Student: The target is a DUF5681 domain-containing protein from Rhodobacterales, possibly just one domain of it: MYRSGVLVGIPRAERFAIHKLIVAERRHGGPDQAKARKDRAQAAFLISILAKDRPDDLAEAFEDALSRGPRLRERLEATLARMPESAEGLRGLM

The starting binder is a nanobody: DVQLQESGGGLVQAGGSLRLSCAASGSLSRIYLAGWWRQAPGKEREFVARIRIRGRIILADSVKGRFTISIDSAENTLALQMNRLKPEDTAVYYCFAQDFKEYWGQGTQVTVSS

The two are predicted to dock like this:
Amino acid sequence: MYRSGVLVGIPRAERFAIHKLIVAERRHGGPDQAKARKDRAQAAFLISILAKDRPDDLAEAFEDALSRGPRLRERLEATLARMPESAEGLRGLM
Amino acid sequence: DVQLQESGGGLVQAGGSLRLSCAASGSLSRIYLAGWWRQAPGKEREFVARIRIRGRIILADSVKGRFTISIDSAENTLALQMNRLKPEDTAVYYCFAQDFKEYWGQGTQVTVSS
Repeated sequence: MYRSGVLVGIPRAERFAIHKLIVAERRHGGPDQAKARKDRAQAAFLISILAKDRPDDLAEAFEDALSRGPRLRERLEATLARMPESAEGLRGLM
Repeated sequence: DVQLQESGGGLVQAGGSLRLSCAASGSLSRIYLAGWWRQAPGKEREFVARIRIRGRIILADSVKGRFTISIDSAENTLALQMNRLKPEDTAVYYCFAQDFKEYWGQGTQVTVSS
């Protein structure tokens, strides 16, 4: 259930947000540029909300993604380079 | 890039304490995670402790209550305080740090005699 500005009862939203960062990188160099921009916008929105509502869960999801290997880390880096406010928000939770 | 140098290892009797230090050559302010892993002879490398720069700490179950991890941002160092040491803590201890890349030290030997 979603209420004004709060993601109440949505399981694993923090993991979904981090996943969108990875998917956006995959789509960036391909024919789906509009989908990549949409993925980045969705991730940015979720990160902004979750940094306030579930900061520890978001930090844990980001930490887990960083631990999965250099290829996923490269994808995260590439997308976050295009999303400086989200990158700063995530750094602040770490 | 960050280069890491461990110090503080050595020989200690069971029940004793050691403090490991890890000096970084680059700024730790851009690192997301830092920590310690260890490897005993004939065994796989195992996790010991991890700290996010914000200070959230995760310890392996085998060292909880005995080991403490900390960062000194002013001195650009990571520390591992090891108390109530046991012979099974004998290993080479590796410092690590991570942004989107992993950085590892060369390791320092800790030997706990019975």

Where do they meet?

Tutor: On a mostly helical surface. The structures and outcomes here are all predictions, untested by experiment. Numbering runs sequentially along each chain, with no antibody scheme.

The binder's Y32 in CDR1 and F100 in CDR3 lie against a hydrophobic patch around target F62 and L66. In CDR2, R50 and R52 form salt bridges with target E63, while the backbone of I53 and R54 hydrogen-bonds to target M94. Each design is compared with the parent, the best one so far.

Student: What is the effect of R50Y with I58M?

Tutor: Negative, and strongly so in the prediction. Both swaps are in CDR2, where R50 pairs with target E63 and I58 only grazes it. The variant has no reliable pose. Tyrosine cannot supply the salt bridge, a plausible cause, though the swaps are not separated.

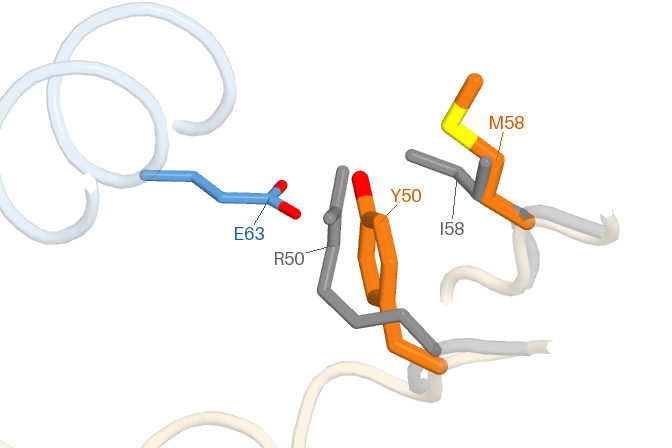
R50Y and I58M overlaid on the parent's pose near target E63, with old side chains gray, new ones orange and target residues blue. Only one of the repeated predictions is pictured each time, with dashes for its possible hydrogen bonds; some don't hold up in repeat predictions, and the text doesn't count them.

Student: Is the L33K version a better binder than the parent?

Tutor: No, it is predicted to be far poorer. The binder's L33 rests against target E63. Lysine might seem a natural partner, yet no convincing pose emerges. Perhaps this spot needs hydrophobic bulk more than another positive charge.

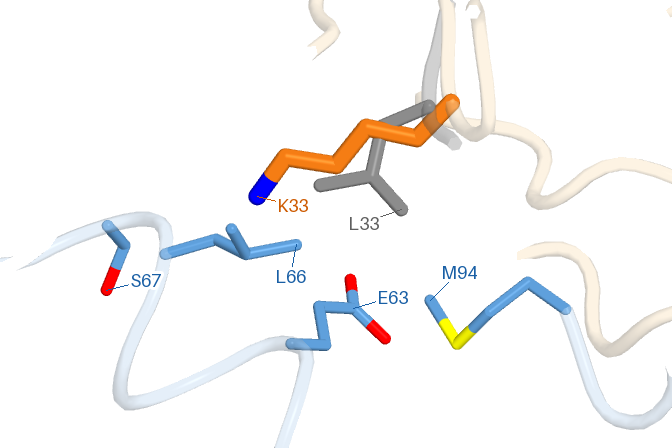
L33K overlaid on the parent's pose, with target E63, L66, S67 and M94.

Student: Say we engineer in Q98E. Gain, loss or no real change?

Tutor: A large predicted loss. Q98 in CDR3 hydrogen-bonds to the backbone of target L66 and lies against R73. Glutamate lacks the amide that can donate that bond, and may be costly to bury. The binder's placement becomes uncertain.

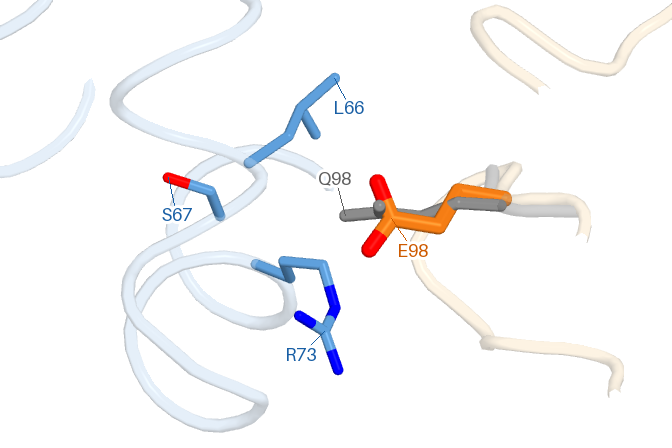
Q98E overlaid on the parent's pose, with target L66, S67 and R73.

Student: How does D99L compare with the parent in affinity?

Tutor: It falls short in the prediction, with no dependable pose. D99 in CDR3 only brushes target L66 and R73, so its contacts explain little.

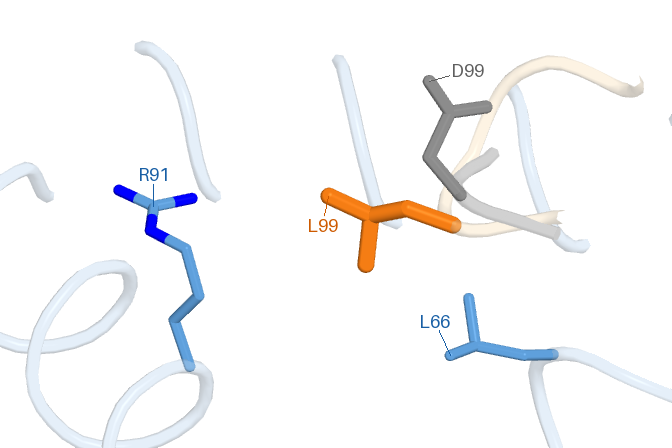
D99L, with target L66 and R91.

Student: What is the effect of Y32M?

Tutor: Positive, as modelled, and it becomes the parent. Methionine keeps the tyrosine's contacts with target F62, L66, R91 and M94. Meanwhile binder L33 reaches target L66 and M94, and binder R30 settles against R91. A flexible side chain may let CDR1 fit more closely.

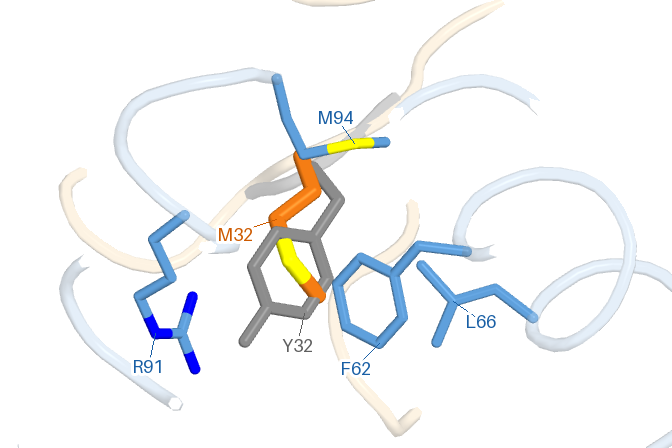
Y32M, with target F62, L66, R91 and M94.

Student: Does L33A with F100A make a better binder?

Tutor: No, a far poorer one by prediction, with no settled pose. In the parent, L33 touches target E63, L66 and M94, while F100 spans F62, L66, R73, L76, E77 and L80. Alanines probably leave too much of that surface uncovered, though I cannot divide the blame.

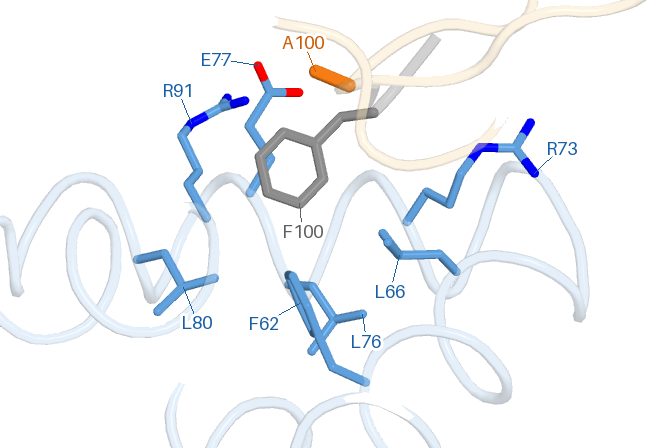
F100A overlaid on the parent's pose, with target residues including F62, L66, L76 and L80.

Student: Say we add I58K and Q98M. Gain, loss or no real change?

Tutor: A predicted gain, and both carry forward. M98 gives up glutamine's hydrogen bond but lies against target L66 and R73, where a nonpolar chain could suit the leucine and the arginine's stem. K58 makes no lasting contact, and binder L33 loses touch with L66. Neither swap can take the credit alone.

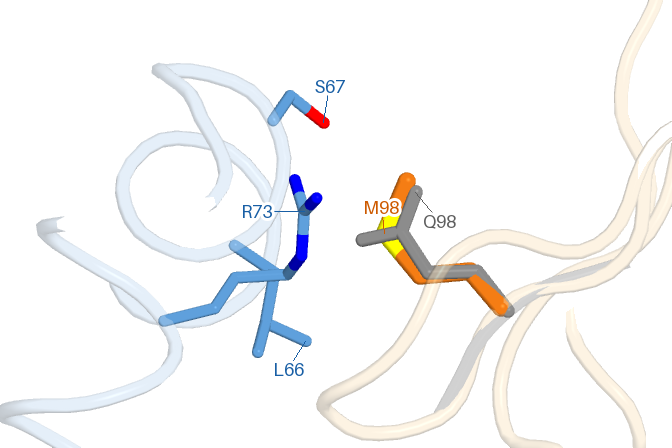
Q98M, with target L66, S67 and R73.

Student: How does R52G with K101G compare?

Tutor: Its predicted affinity falls far short. The binder's R52 bridges to target E63 and lies against A59 and M94, whereas glycine only skims M94. In CDR3, G101 loses lysine's faint touch on target R73. Binder R56 gains contact with target D56 and A59, evidently too little to compensate. Losing R52 is the likelier cause, though it is not isolated.

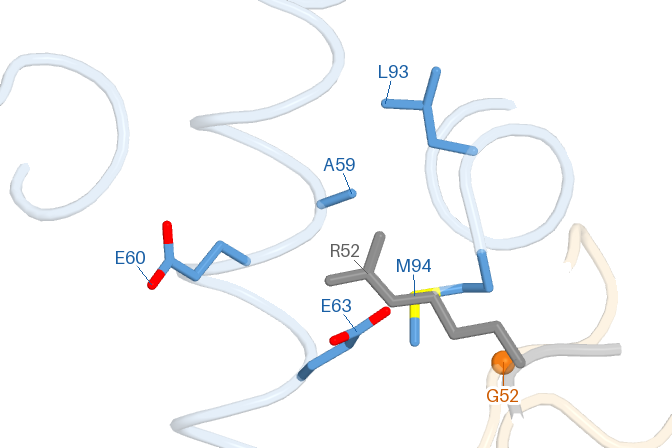
R52G, with target A59, E60, E63, L93 and M94.

Student: What is the effect of R30K with R50A?

Tutor: Negative, in the prediction. K30 in CDR1 keeps the backbone hydrogen bond to target R91 and also leans on it. A50 loses the salt bridge to target E63, and binder R56 loses its own to target D56. Those lost charge pairs probably outweigh the packing regained by binder L33 and R52.

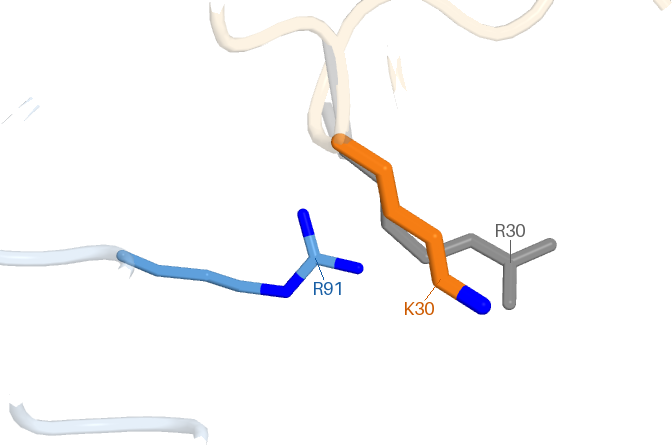
R30K, with target R91.

Student: Is R30I a better binder?

Tutor: No, they are predicted to be on par, so the parent stays. Isoleucine keeps the hydrogen bond to target R91, which uses the backbone and so needs no particular side chain. This also points suspicion at R50A in the previous design.

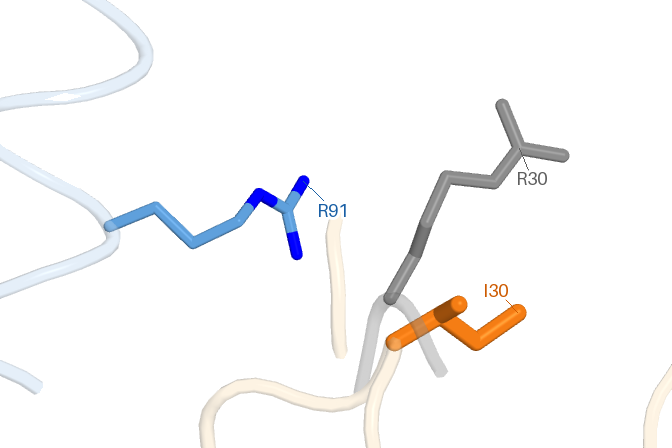
R30I, with target R91.

Student: Say we make M32L and R56K. Gain, loss or no real change?

Tutor: No real change is predicted, and neither is kept. Leucine covers the same target F62, L66, R91 and M94, and K56 in CDR2 preserves the salt bridge with target D56. Binder L33 slips off M94, but both swaps conserve the chemistry.

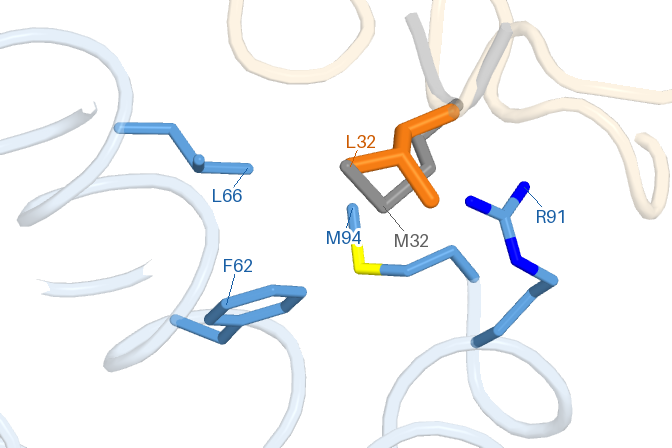
M32L, with target F62, L66, R91 and M94.

Student: How does D99T compare?

Tutor: It outperforms the parent in predicted affinity and replaces it. Threonine, like aspartate, hardly reaches target L66 and R73. Binder S29 gains a backbone hydrogen bond to target R91, while binder L33 and M98 lose contact with M94 and R73, respectively. These shifts do not clearly explain the gain, which may come through loop shape.

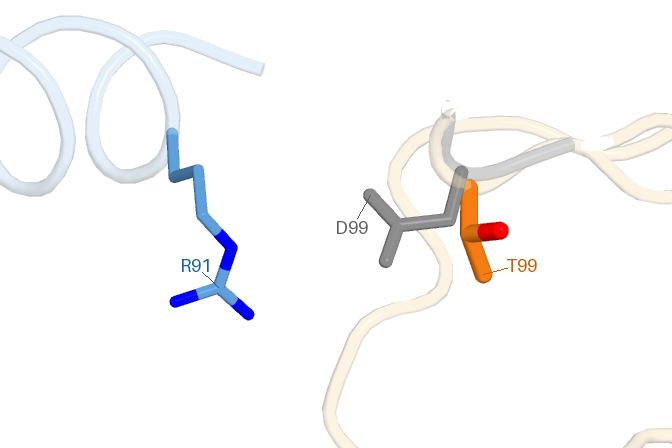
D99T, with target R91.

Student: What is the effect of M32Y with L33W?

Tutor: Positive, as computed, giving a new parent. The restored tyrosine has the same partners as methionine. Where leucine touches only target E63, W33 also covers L66 and M94. Binder I31 gains a backbone hydrogen bond to target R91, and binder M98 returns to R73, though R50 packs less against E63. The broad indole plausibly fills the space better, but it is not tried alone.

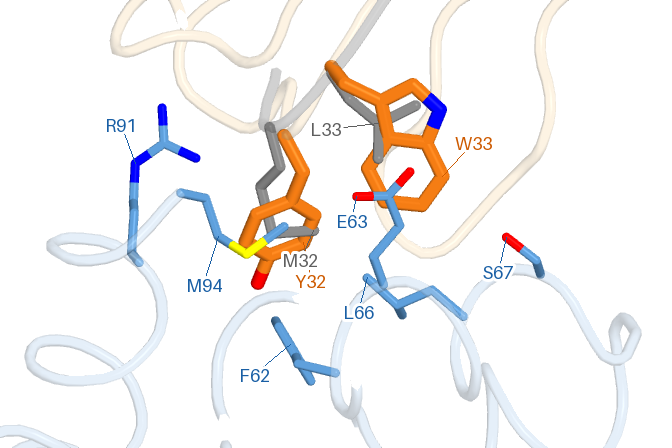
M32Y and L33W, with target F62, E63, L66, S67, R91 and M94.

Student: Is T99I a better binder?

Tutor: No, it is predicted to be much poorer. Isoleucine loses even threonine's light contacts. Binder I31 also loses its bond to target R91, and binder F100 leaves L80. Given D99L too, I infer that a larger hydrophobic residue here disturbs the loop holding F100.

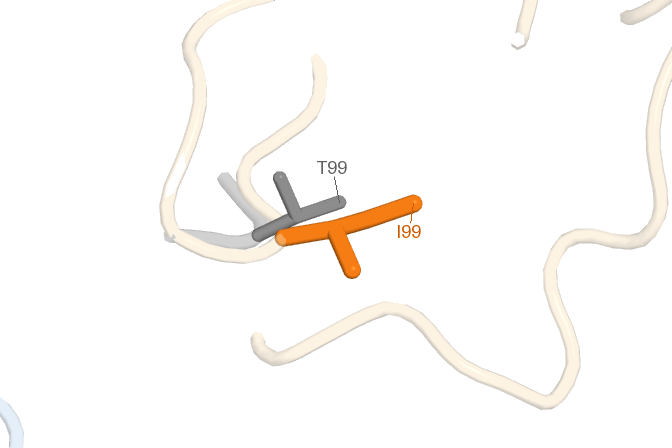
T99I, with no target residue close enough to be drawn.

Student: Say we introduce Y32F. Gain, loss or no real change?

Tutor: No real predicted change, so tyrosine stays. Phenylalanine meets the same target F62, L66, R91 and M94, suggesting that the hydroxyl adds little.

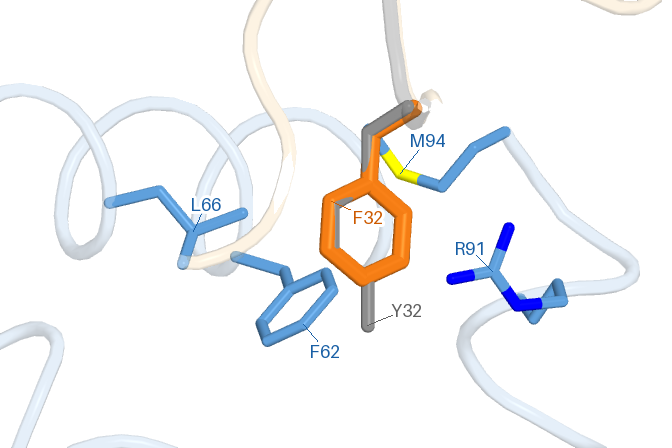
Y32F, with target F62, L66, R91 and M94.

Student: How does M98R compare?

Tutor: It falls far short in predicted affinity, with no trustworthy pose. Methionine lies against target R73, which could repel another arginine. Since glutamate also fares badly here, the position seems to prefer no charge at all.

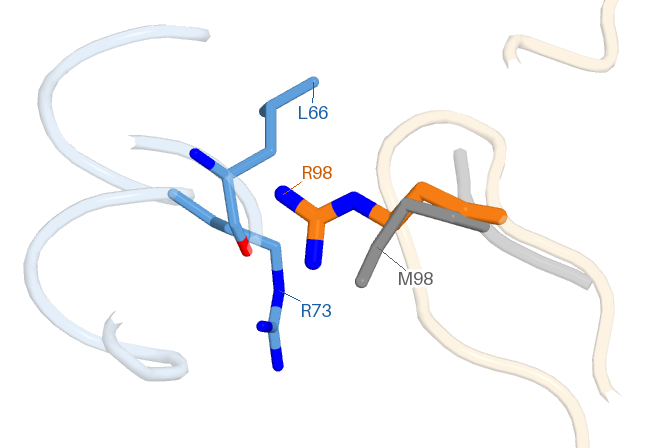
M98R overlaid on the parent's pose, with target L66 and R73.

Student: What is the effect of Y32L with W33A?

Tutor: Strongly negative, as modelled. L32 keeps target F62, R91 and M94 but misses L66. A33 loses all of tryptophan's steady contacts, and binder M98 leaves target R73, although binder R50 packs against E63 again. Leucine at 32 is tolerated in an earlier parent, so the missing tryptophan is the likelier cause.

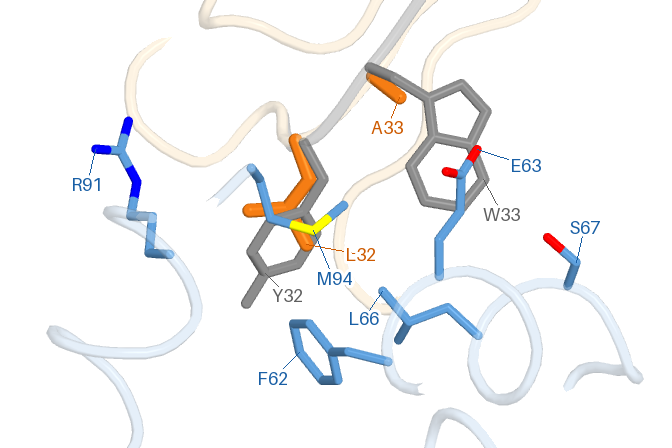
Y32L and W33A, with target F62, E63, L66, S67, R91 and M94.

Student: Does Y32P with R52Y make a better binder?

Tutor: No, the prediction is far poorer, and the pose is unresolved. Proline removes the ring lying on target F62 and L66 and may distort CDR1, while Y52 cannot form arginine's salt bridge with target E63. Either could be responsible.

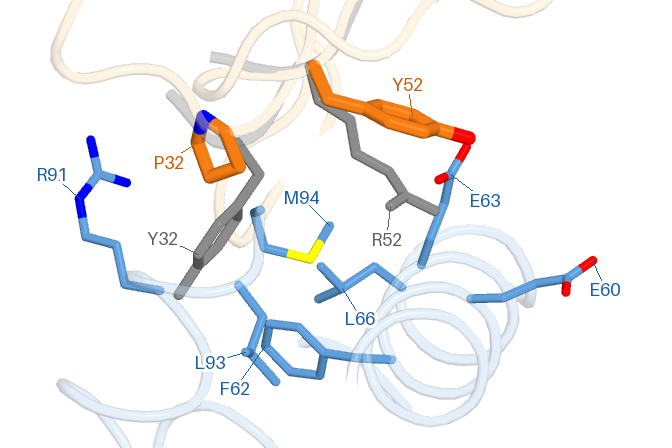
Y32P and R52Y overlaid on the parent's pose, with target residues including F62, E63, L66 and M94.

Student: Which design is best overall?

Tutor: The one carrying L33W, I58K, Q98M and D99T, with position 32 back at tyrosine. It is predicted to bind far better than the start, with a confidently modelled interface.

Its sequence is: DVQLQESGGGLVQAGGSLRLSCAASGSLSRIYWAGWWRQAPGKEREFVARIRIRGRIKLADSVKGRFTISIDSAENTLALQMNRLKPEDTAVYYCFAMTFKEYWGQGTQVTVSS

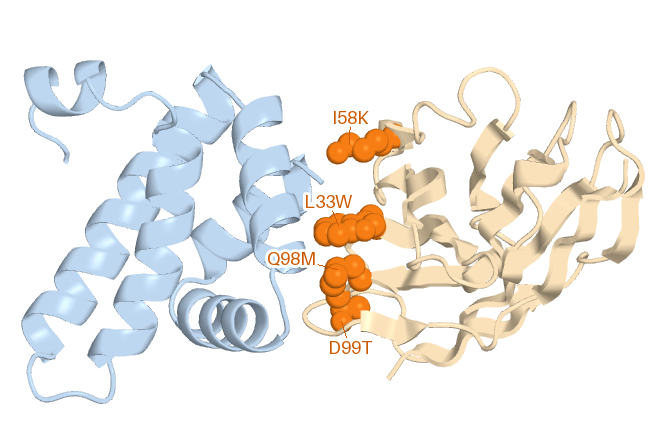
The final complex, with the target pale blue, the binder pale orange and side chains that differ from the start as orange spheres.

Student: So what does this target want from a binder?

Tutor: The predictions favor a hydrophobic center edged with charge pairs. Binder position 32 covers target F62, L66, R91 and M94, and accepts tyrosine, phenylalanine, methionine or leucine, depending on the parent. The best design puts tryptophan beside it at 33 and keeps F100 against target L66, L76, E77 and L80.

Around that center, they favor keeping binder R50 and R52 for target E63, arginine or lysine at binder 56 for target D56, and binder E102, which is never varied, paired with target R73. Backbone hydrogen bonds tie CDR1 to target R91 and CDR2 to M94. Binder 98 does best uncharged, as methionine, and 99 small and polar, as threonine.

They disfavor lysine at 33, either charge at 98, and leucine or isoleucine at 99. Alanine at 33 or 100, proline at 32 and removal of R50 or R52 also look unwise, though that evidence comes only from paired swaps.